# Mutating a nanobody against Fluviicola phosphoinositide-3-kinase regulatory subunit 4

A tryptophan near the target's C-terminus marked the site, alongside two helical stretches and the N-terminal loop. The target was phosphoinositide-3-kinase regulatory subunit 4 from Fluviicola, possibly just one domain of it. All structures and binding effects here were computed and would need experiments to confirm them.

Target sequence: MTTHIQTIYTEDKTPFADTVNSWLEGLGFHVLPFQENDELTEKIDAVVIFHDNHNFDKRTAELRDLFEIHQAPIHKIDLSGTMNVALSHLSLFFDRTKCKDVLFIGSEGIKDHPKMDFFKEKWNL

Starting nanobody: QVQLQESGGGLVQAGGSLRLSCAASGRTSSILVMGWFRQAPGKEREFVATVRLEVGIPVYADFVKGRFTLSRDNAKNMVYLQMNSLKPEDTAVYYCGALVSEDGLFLFGGKRYWGQGTQVTVSS

Structure prediction before any mutation:
């Protein structure tokens, strides 16, 4: 139930984006850079946040707060948890929200988290 | 189960062209995504081009820069990669990959299938 998704946005030139862009493009999604402005903020109709046990850097927390004010649906993926469960919950989130333009964010601290290798390895045998 | 067989690799001079083919067989109606990845010696496998079959619009890696075109023939369960203006840095084993939904509903938890790969070597 992800045929509604038209574009996934990630923050331009961040280590998180470098990690997930290849994974998302390998799943066949168009990925574009997010640059904060009123038009794009209004266009984003769902947010997915990757974190490790609720540790958010300042920029990630600022974006979370921005989209909470905008009342966009926000789904959080906790890397301290079980990844198969997290991905099942993500699929349910997309099915429930029918979102088209989604922002994926995560702090710099998670780029090297061992669970991030899960996303780099989904296309390896 | 899904099986993928690549063909069309070979040795070509810089500036030349190759067309890779991938034939899918087995439970092909459950395929959600098809595409091409490549792996050069000592490097990790990297995305080249993919398409979500329900959408039909290919996505390309930045290094492609218009040189490669992904196309498909749904009637024959075939995907192709037309590679033009080849460079020595394109030298790699090229893999056809498919993402298959076992329950039809779950893109992010689907099972991945790979072909055995086809060697592309671009001489300078």
């Amino acid at each position: 139930m992800t045929t509604h998704i038209q574009t996934i946005y990630t923050e331009d030139k961040t280590p998180f984006a470098d990690t997930v862009n290849s994974w998302l493009e390998g799943l066949g999604f168009h990925v574009l850079p997010f640059q904060e402005n009123d038009e794009l903020t209004e266009k984003i109709d769902a947010v997915v946040i990757f974190h490790d046990n609720h540790n958010f850097d300042k920029r990630t927390a600022e974006l979370r707060d921005l989209f909470e004010i905008h009342q966009a649906p926000i789904h959080k993926i906790d890397l301290s948890g079980t990844m198969n469960v997290a991905l099942s919950h993500l699929s349910l989130f997309f099915d429930r929200t029918k979102c088209k333009d989604v922002l994926f964010i995560g702090s710099e601290g998670i780029k090297d988290h061992p669970k991030m290798d899960f996303f780099k390895e989904k296309w390896n045998l | 189960q899904v099986q993928l067989q690549e063909s069309g690799g070979g040795l070509v001079q810089a500036g030349g062209s190759l067309r890779l083919s991938c034939a899918a067989s087995g439970r092909t109606s459950s395929i959600l995504v098809m595409g091409w990845f490549r792996q050069a010696p000592g490097k990790e496998r990297e995305f080249v081009a993919t398409v979500r079959l329900e959408v039909g619009i290919p996505v390309y890696a930045d290094f492609v820069k218009g040189r490669f075109t992904l196309s498909r023939d749904n009637a024959k369960n075939m995907v192709y990669l037309q590679m033009n203006s080849l460079k020595p840095e394109d030298t790699a084993v090229y893999y056809c990959g498919a993402l298959v939904s076992e329950d039809g509903l779950f893109l992010f938890g689907g099972k991945r299938y790979w072909g055995q790969g086809t060697q592309v070597t671009v001489s300078s």

Numbering ran sequentially along each chain, without an antibody scheme. Each round mutated the best design so far, called the reference.

## Round 1: p.Phe108Tyr

The binder's Phe108, in CDR3, lay against a hydrophobic patch formed by target Trp23, Leu27, Phe29, Leu87, Leu90 and Phe94. Versus the reference, p.Phe108Tyr was predicted to bind about equally well and was not kept. The pose shifted, placing tyrosine against target Ser88, Ser91 and Trp123. New contacts elsewhere may have offset leaving the patch.

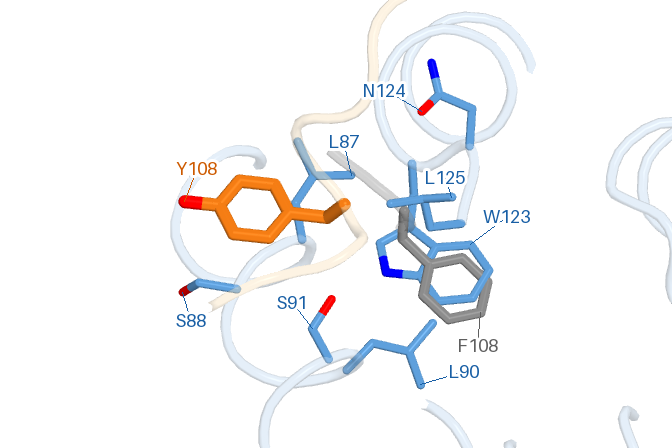
Binder p.Phe108Tyr near target Ser88, Ser91 and Trp123, with the old side chain gray, the new one orange and target residues blue. Here and below, any dashes link polar atoms that lie close in one sampled model; only those that persist from model to model count as bonds in the text.

## Round 2: p.Val33Trp and p.Arg112Phe

In the binder, CDR1 Val33 touched target Leu27, while CDR3 Arg112 rested on target Lys122 and Trp123 and hydrogen-bonded to the Lys122 backbone. Following both mutations, the binder was expected to bind far less tightly. No reliable pose emerged, and this round could not separate their effects.

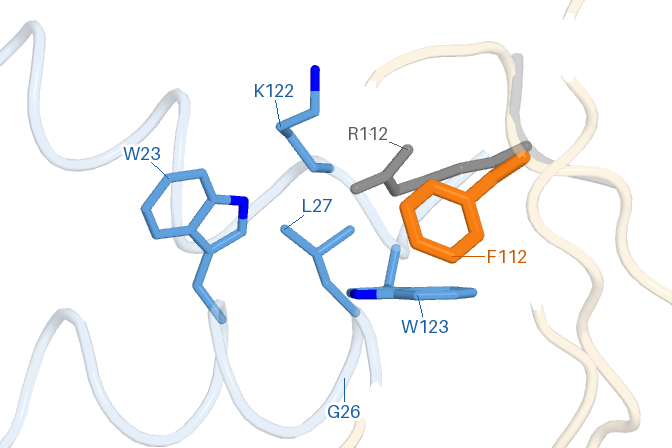
Binder p.Arg112Phe, laid onto the earlier pose, near target Lys122 and Trp123.

## Round 3: p.Arg52Ser

The binder's Arg52, in CDR2, hydrogen-bonded to the backbone of target Thr2, Ile5 and Gly28 and leaned on Gly28 and Phe29. The prediction for p.Arg52Ser was strongly unfavorable, with no dependable placement on the target. Serine was probably too short to bridge those backbone groups.

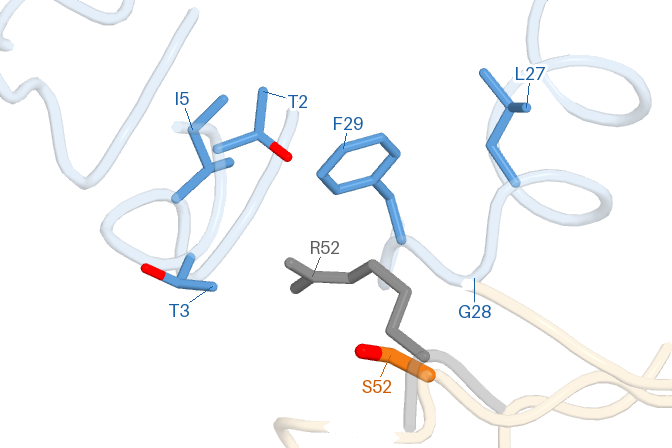
Binder p.Arg52Ser, laid onto the earlier pose, near target Thr2, Ile5 and Gly28.

## Round 4: p.Arg52Val

Valine next replaced the same binder arginine, which linked the target's N-terminal loop to Gly28. According to the model, p.Arg52Val greatly decreased binding and left the pose uncertain. Valine's side chain cannot donate hydrogen bonds, which likely mattered beside these backbone carbonyls.

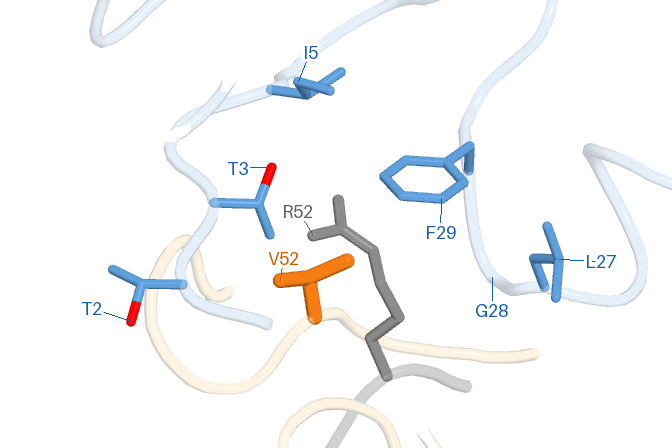
Binder p.Arg52Val with target Thr2, Ile5, Gly28 and Phe29.

## Round 5: p.Thr50Leu

The binder's Thr50, in CDR2, hydrogen-bonded to the backbone of target Glu25 and sat against Gly26. With p.Thr50Leu, predicted engagement fell below the reference. Leucine touched target Gly26 and Gly28 but lost the hydrogen bond, and binder Phe37 came off Gly26. Extra bulk apparently could not replace the hydroxyl.

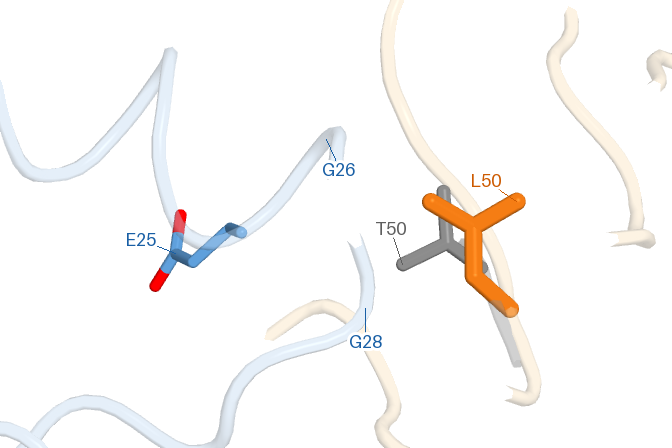
Binder p.Thr50Leu beside target Glu25, Gly26 and Gly28.

## Round 6: p.Val33Trp

The binder's Val33, which contacted target Leu27, was now mutated alone. The computed outcome of p.Val33Trp was strongly negative for binding, with no trustworthy pose. The large indole probably did not fit against the target helix, and this mutation was enough to account for round 2.

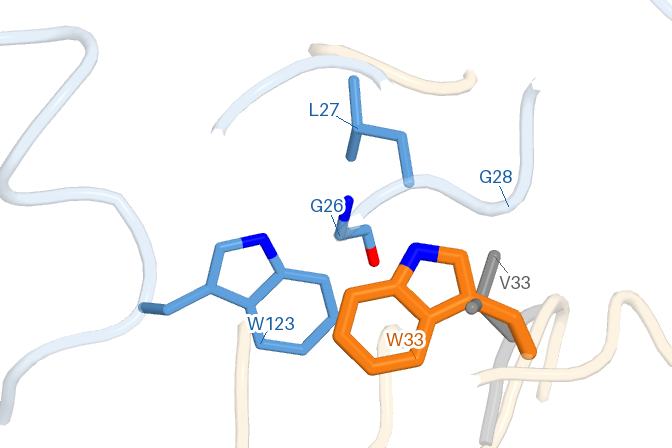
Binder p.Val33Trp, laid onto the earlier pose, near target Gly26 and Leu27.

## Round 7: p.Arg112Tyr

The binder's Arg112 lay along target Lys122 and Trp123, bonding to the Lys122 backbone. Versus the reference, p.Arg112Tyr was predicted to bind better, and it became the new reference. Tyrosine kept the Trp123 contact and hydrogen-bonded to the backbone of target Gly26. Binder Arg45 also reached Trp123, and the binder's Gly110 backbone bonded to Lys122. An aromatic ring plausibly suited the tryptophan better than a flexible cation did.

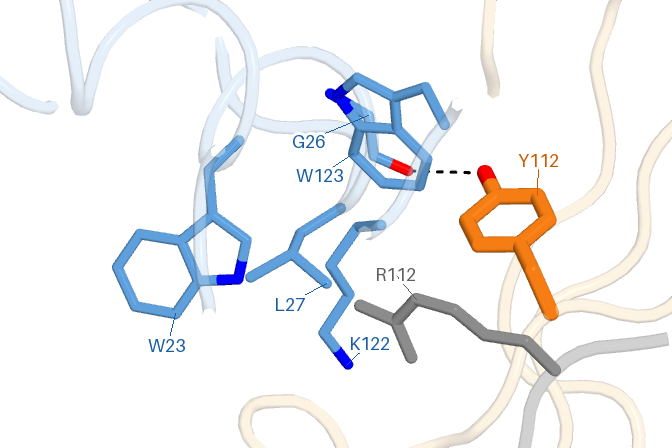
Binder p.Arg112Tyr among target Gly26, Lys122 and Trp123.

## Round 8: p.Phe106His

The binder's Phe106, in CDR3, touched target Met1 and Ser91. Following p.Phe106His, the binder was expected to bind about as tightly as the reference, which stayed unchanged. Histidine retained Ser91 and hydrogen-bonded to target Asp95 and the Met1 backbone. Binder Arg45 lost its hold on Trp123, perhaps cancelling those gains.

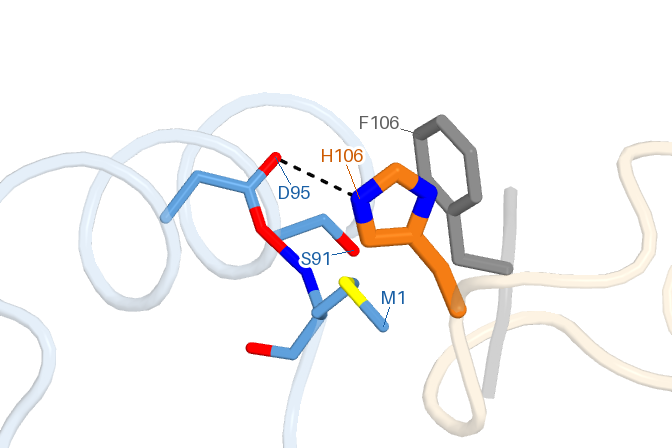
Binder p.Phe106His with target Met1, Ser91 and Asp95.

## Round 9: p.Arg52Phe

The binder's Arg52 still bonded to the backbone of target Thr2, Ile5 and Gly28 while resting on Phe29. The prediction for p.Arg52Phe was strongly unfavorable, and no credible complex formed. A large side chain without hydrogen-bond donors seemed no more useful than a small one.

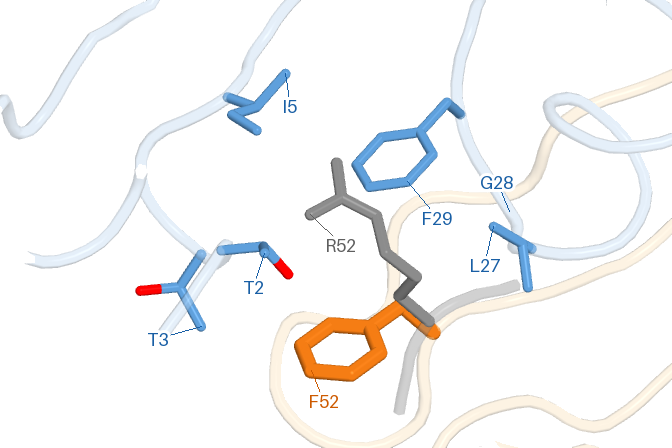
Binder p.Arg52Phe, laid onto the earlier pose, near target Ile5, Gly28 and Phe29.

## Round 10: p.Phe108Tyr

In the Tyr112 reference, binder Phe108 occupied the same hydrophobic patch and also touched target Thr2. According to the model, p.Phe108Tyr decreased binding. The pose moved again, leaving tyrosine on target Thr3, Ser91, Phe94 and Trp123, while binder Phe37 and Arg45 lost Trp123. Both tyrosine rounds suggested that the patch resisted a hydroxyl, with the cost depending on which other contacts survived.

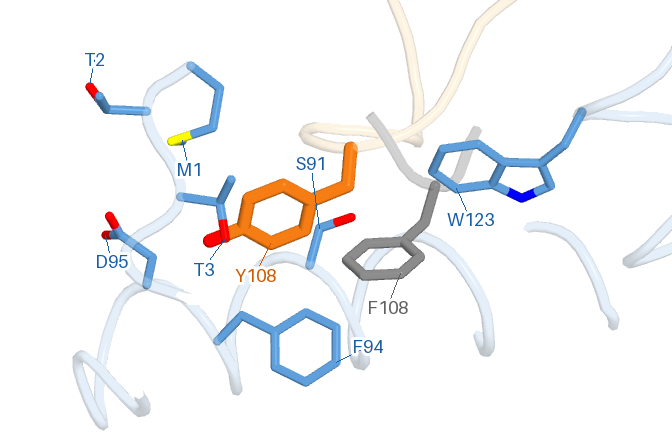
Binder p.Phe108Tyr, with the old binder laid onto the new pose, near target Ser91, Phe94 and Trp123.

## Round 11: p.Gly109Ser

The binder's Gly109, in CDR3, only grazed target Leu87. With p.Gly109Ser, predicted engagement was comparable to the reference, so glycine stayed. Serine hydrogen-bonded to target Ser88 as neighboring binder residues swapped contacts. Such a bond may gain little over bonding to water.

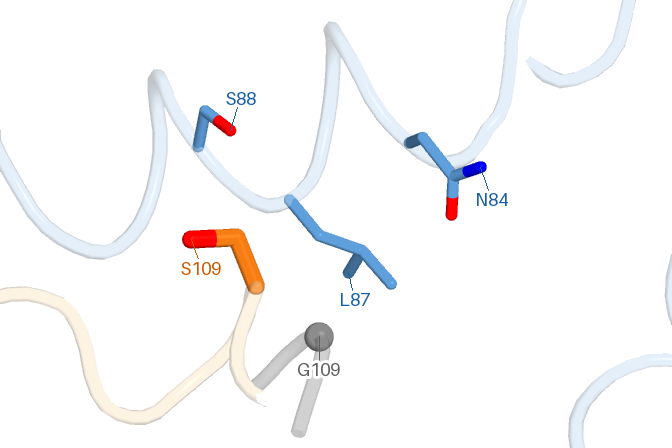
Binder p.Gly109Ser near target Leu87 and Ser88.

## Round 12: p.Tyr112Phe

The binder's Tyr112 contacted target Trp123 and bonded to the Gly26 backbone. The computed outcome of p.Tyr112Phe was essentially flat, and tyrosine was retained. Phenylalanine kept Trp123 without the hydrogen bond, while binder Thr50 gained a bond to the backbone of target Gly28. The ring therefore seemed more important than the hydroxyl.

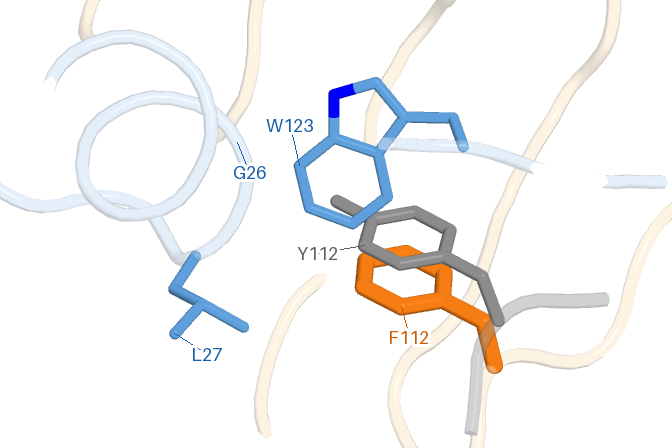
Binder p.Tyr112Phe beside target Gly26, Leu27 and Trp123.

## Round 13: p.Arg52Tyr

Tyrosine replaced binder Arg52, the partner of the target backbone at Thr2, Ile5 and Gly28. Versus the reference, p.Arg52Tyr was predicted to bind far worse, with no settled pose. A hydroxyl on a rigid ring probably could not mimic arginine's fan of donors.

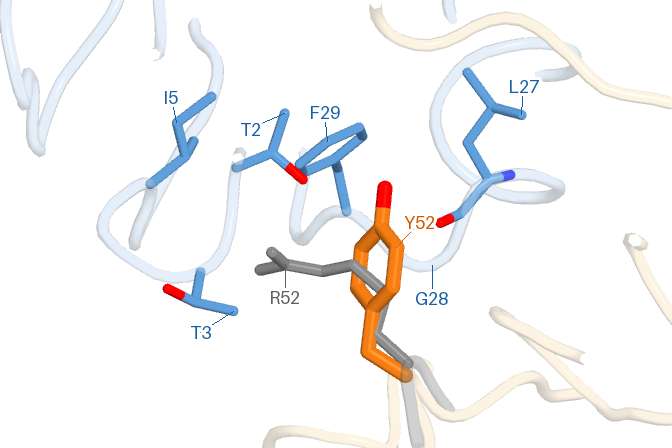
Binder p.Arg52Tyr, laid onto the earlier pose, near target Thr2, Ile5 and Gly28.

## Round 14: p.Leu107Ile and p.Gly109Leu

In the binder's CDR3, Leu107 touched target Thr2 and Phe29, and Gly109 scarcely reached Leu87. Following both mutations, the binder was expected to bind more tightly and became the reference. Ile107 contacted target Leu27 and Phe29, while Leu109 settled against Leu87 and bonded to Lys122 through its own backbone. Binder Phe106 gained target Leu90 and Phe94, although Arg45 lost Trp123. Fuller hydrophobic coverage was a likely reason, but neither mutation was tested alone.

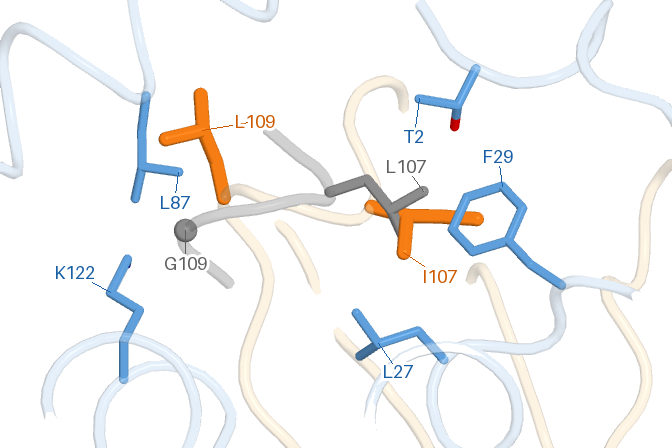
Binder p.Leu107Ile and p.Gly109Leu with target Leu27, Phe29, Leu87 and Lys122.

## Round 15: p.Thr50Ser

The binder's Thr50 still bonded to the backbone of target Glu25 and touched Gly26. The prediction for p.Thr50Ser was unfavorable. Serine preserved the hydrogen bond but lost Gly26. Together with round 5, this suggested that the position needed both threonine's hydroxyl and its methyl group.

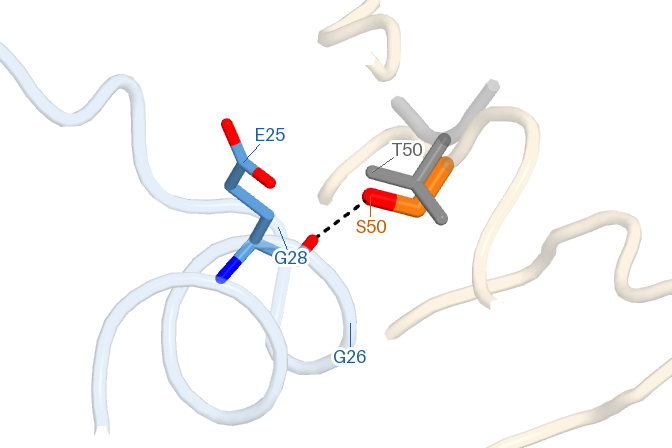
Binder p.Thr50Ser beside target Glu25, Gly26 and Gly28.

## Round 16: p.Phe106His

The binder's Phe106 now lay on target Leu90, Ser91 and Phe94. According to the model, p.Phe106His increased binding, and it was carried forward. Histidine touched target Thr2 and Ser91 and hydrogen-bonded to Asp95. Binder Leu105 gained packing and a backbone hydrogen bond with Thr2, and Phe108 regained Leu90. Since the Asp95 bond had also formed in round 8, the benefit probably depended on the remodeled loop around it.

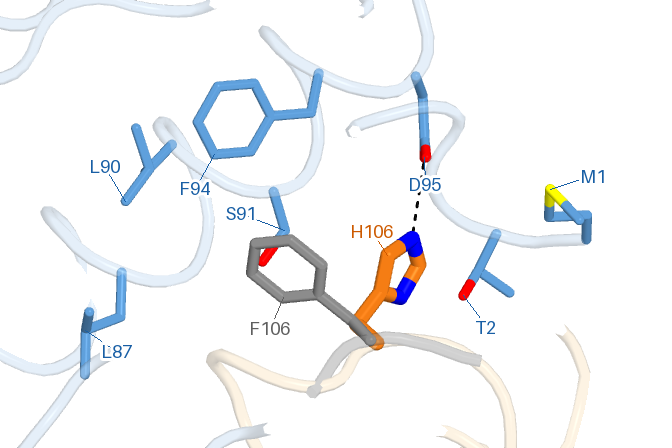
Binder p.Phe106His near target Thr2, Ser91 and Asp95.

## Round 17: p.Arg52Tyr

In this reference, binder Arg52 bonded to the backbone of target Ile5 and Gly28 and rested on Gly28 and Phe29. With p.Arg52Tyr, predicted engagement was greatly reduced. The pose shifted, tyrosine merely brushed target Asn84 and Lys122, and binder Glu54 and Leu105 left the target's N-terminus. The altered CDR3 apparently could not compensate for losing the arginine.

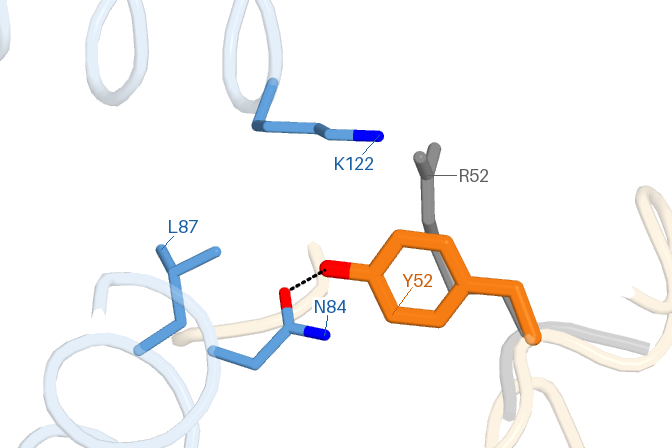
Binder p.Arg52Tyr, with the old binder laid onto the new pose, near target Asn84, Leu87 and Lys122.

## Round 18: p.Glu54Asp and p.Tyr112Arg

The binder's Glu54, in CDR2, touched target Met1. Binder Tyr112 contacted target Gly26, Asn124 and Leu125, bonded to the Gly26 backbone, and used its own backbone to bond with Trp123 and Asn124. The computed outcome of the pair was negative for binding. Asp54 added hydrogen bonds to target Thr2, but Arg112 kept only the Gly26 bond. Binder Leu105 lost Thr2, and Phe37 lost Leu125. Removing the ring was a plausible cause given round 7, though the mutations were not separated.

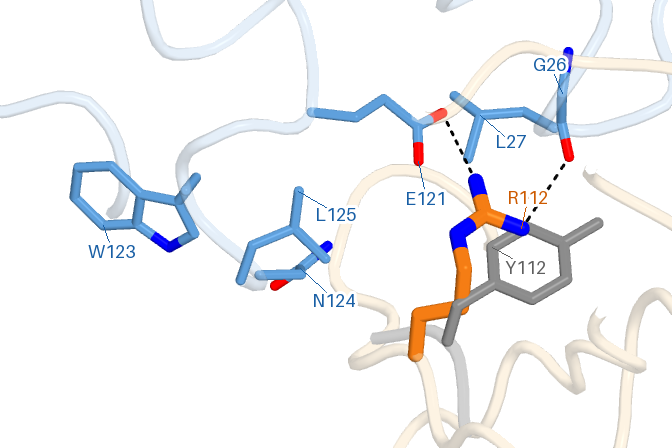
Binder p.Tyr112Arg near target Gly26, Trp123, Asn124 and Leu125.

## The resulting design

The best design came from round 16 and carried p.Phe106His, p.Leu107Ile, p.Gly109Leu and p.Arg112Tyr. It was predicted to bind far better than the start, with a confidently modeled interface.

Final nanobody: QVQLQESGGGLVQAGGSLRLSCAASGRTSSILVMGWFRQAPGKEREFVATVRLEVGIPVYADFVKGRFTLSRDNAKNMVYLQMNSLKPEDTAVYYCGALVSEDGLHIFLGKYYWGQGTQVTVSS

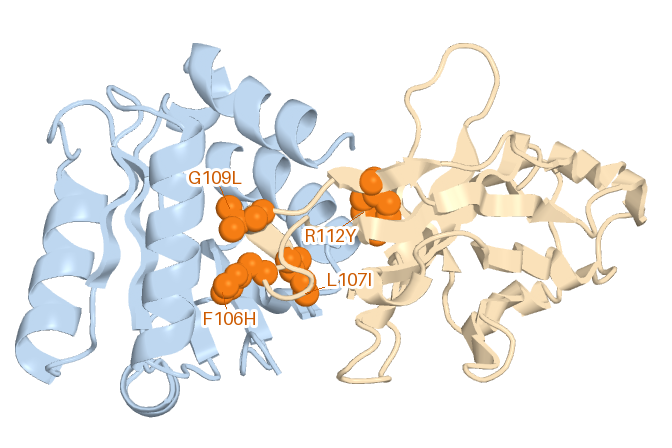
The whole final complex, with the target pale blue, the binder pale orange and side chains that differ from the start as orange spheres.

## What this target wanted

The predictions favored a CDR2 that satisfied the target's backbone. Binder Arg52 reached target Ile5 and Gly28, while Thr50 combined a bond to Glu25 with a close fit on Gly26.

In CDR3, they favored Phe108 on the hydrophobic patch around target Leu27, Phe29, Leu90 and Phe94, flanked by the aliphatic pair Ile107 and Leu109. With that pair present, histidine was preferred at binder position 106, beside target Asp95. Binder position 112 favored an aromatic ring against the target's C-terminal segment around Trp123, with its hydroxyl apparently optional.

The predictions argued against replacing binder Arg52, enlarging Val33 to tryptophan, swapping Thr50 for leucine or serine, or adding a hydroxyl to Phe108. An extra hydrogen bond did not by itself improve predicted binding, and each mutation had to be judged alongside the contacts its neighbors kept or lost.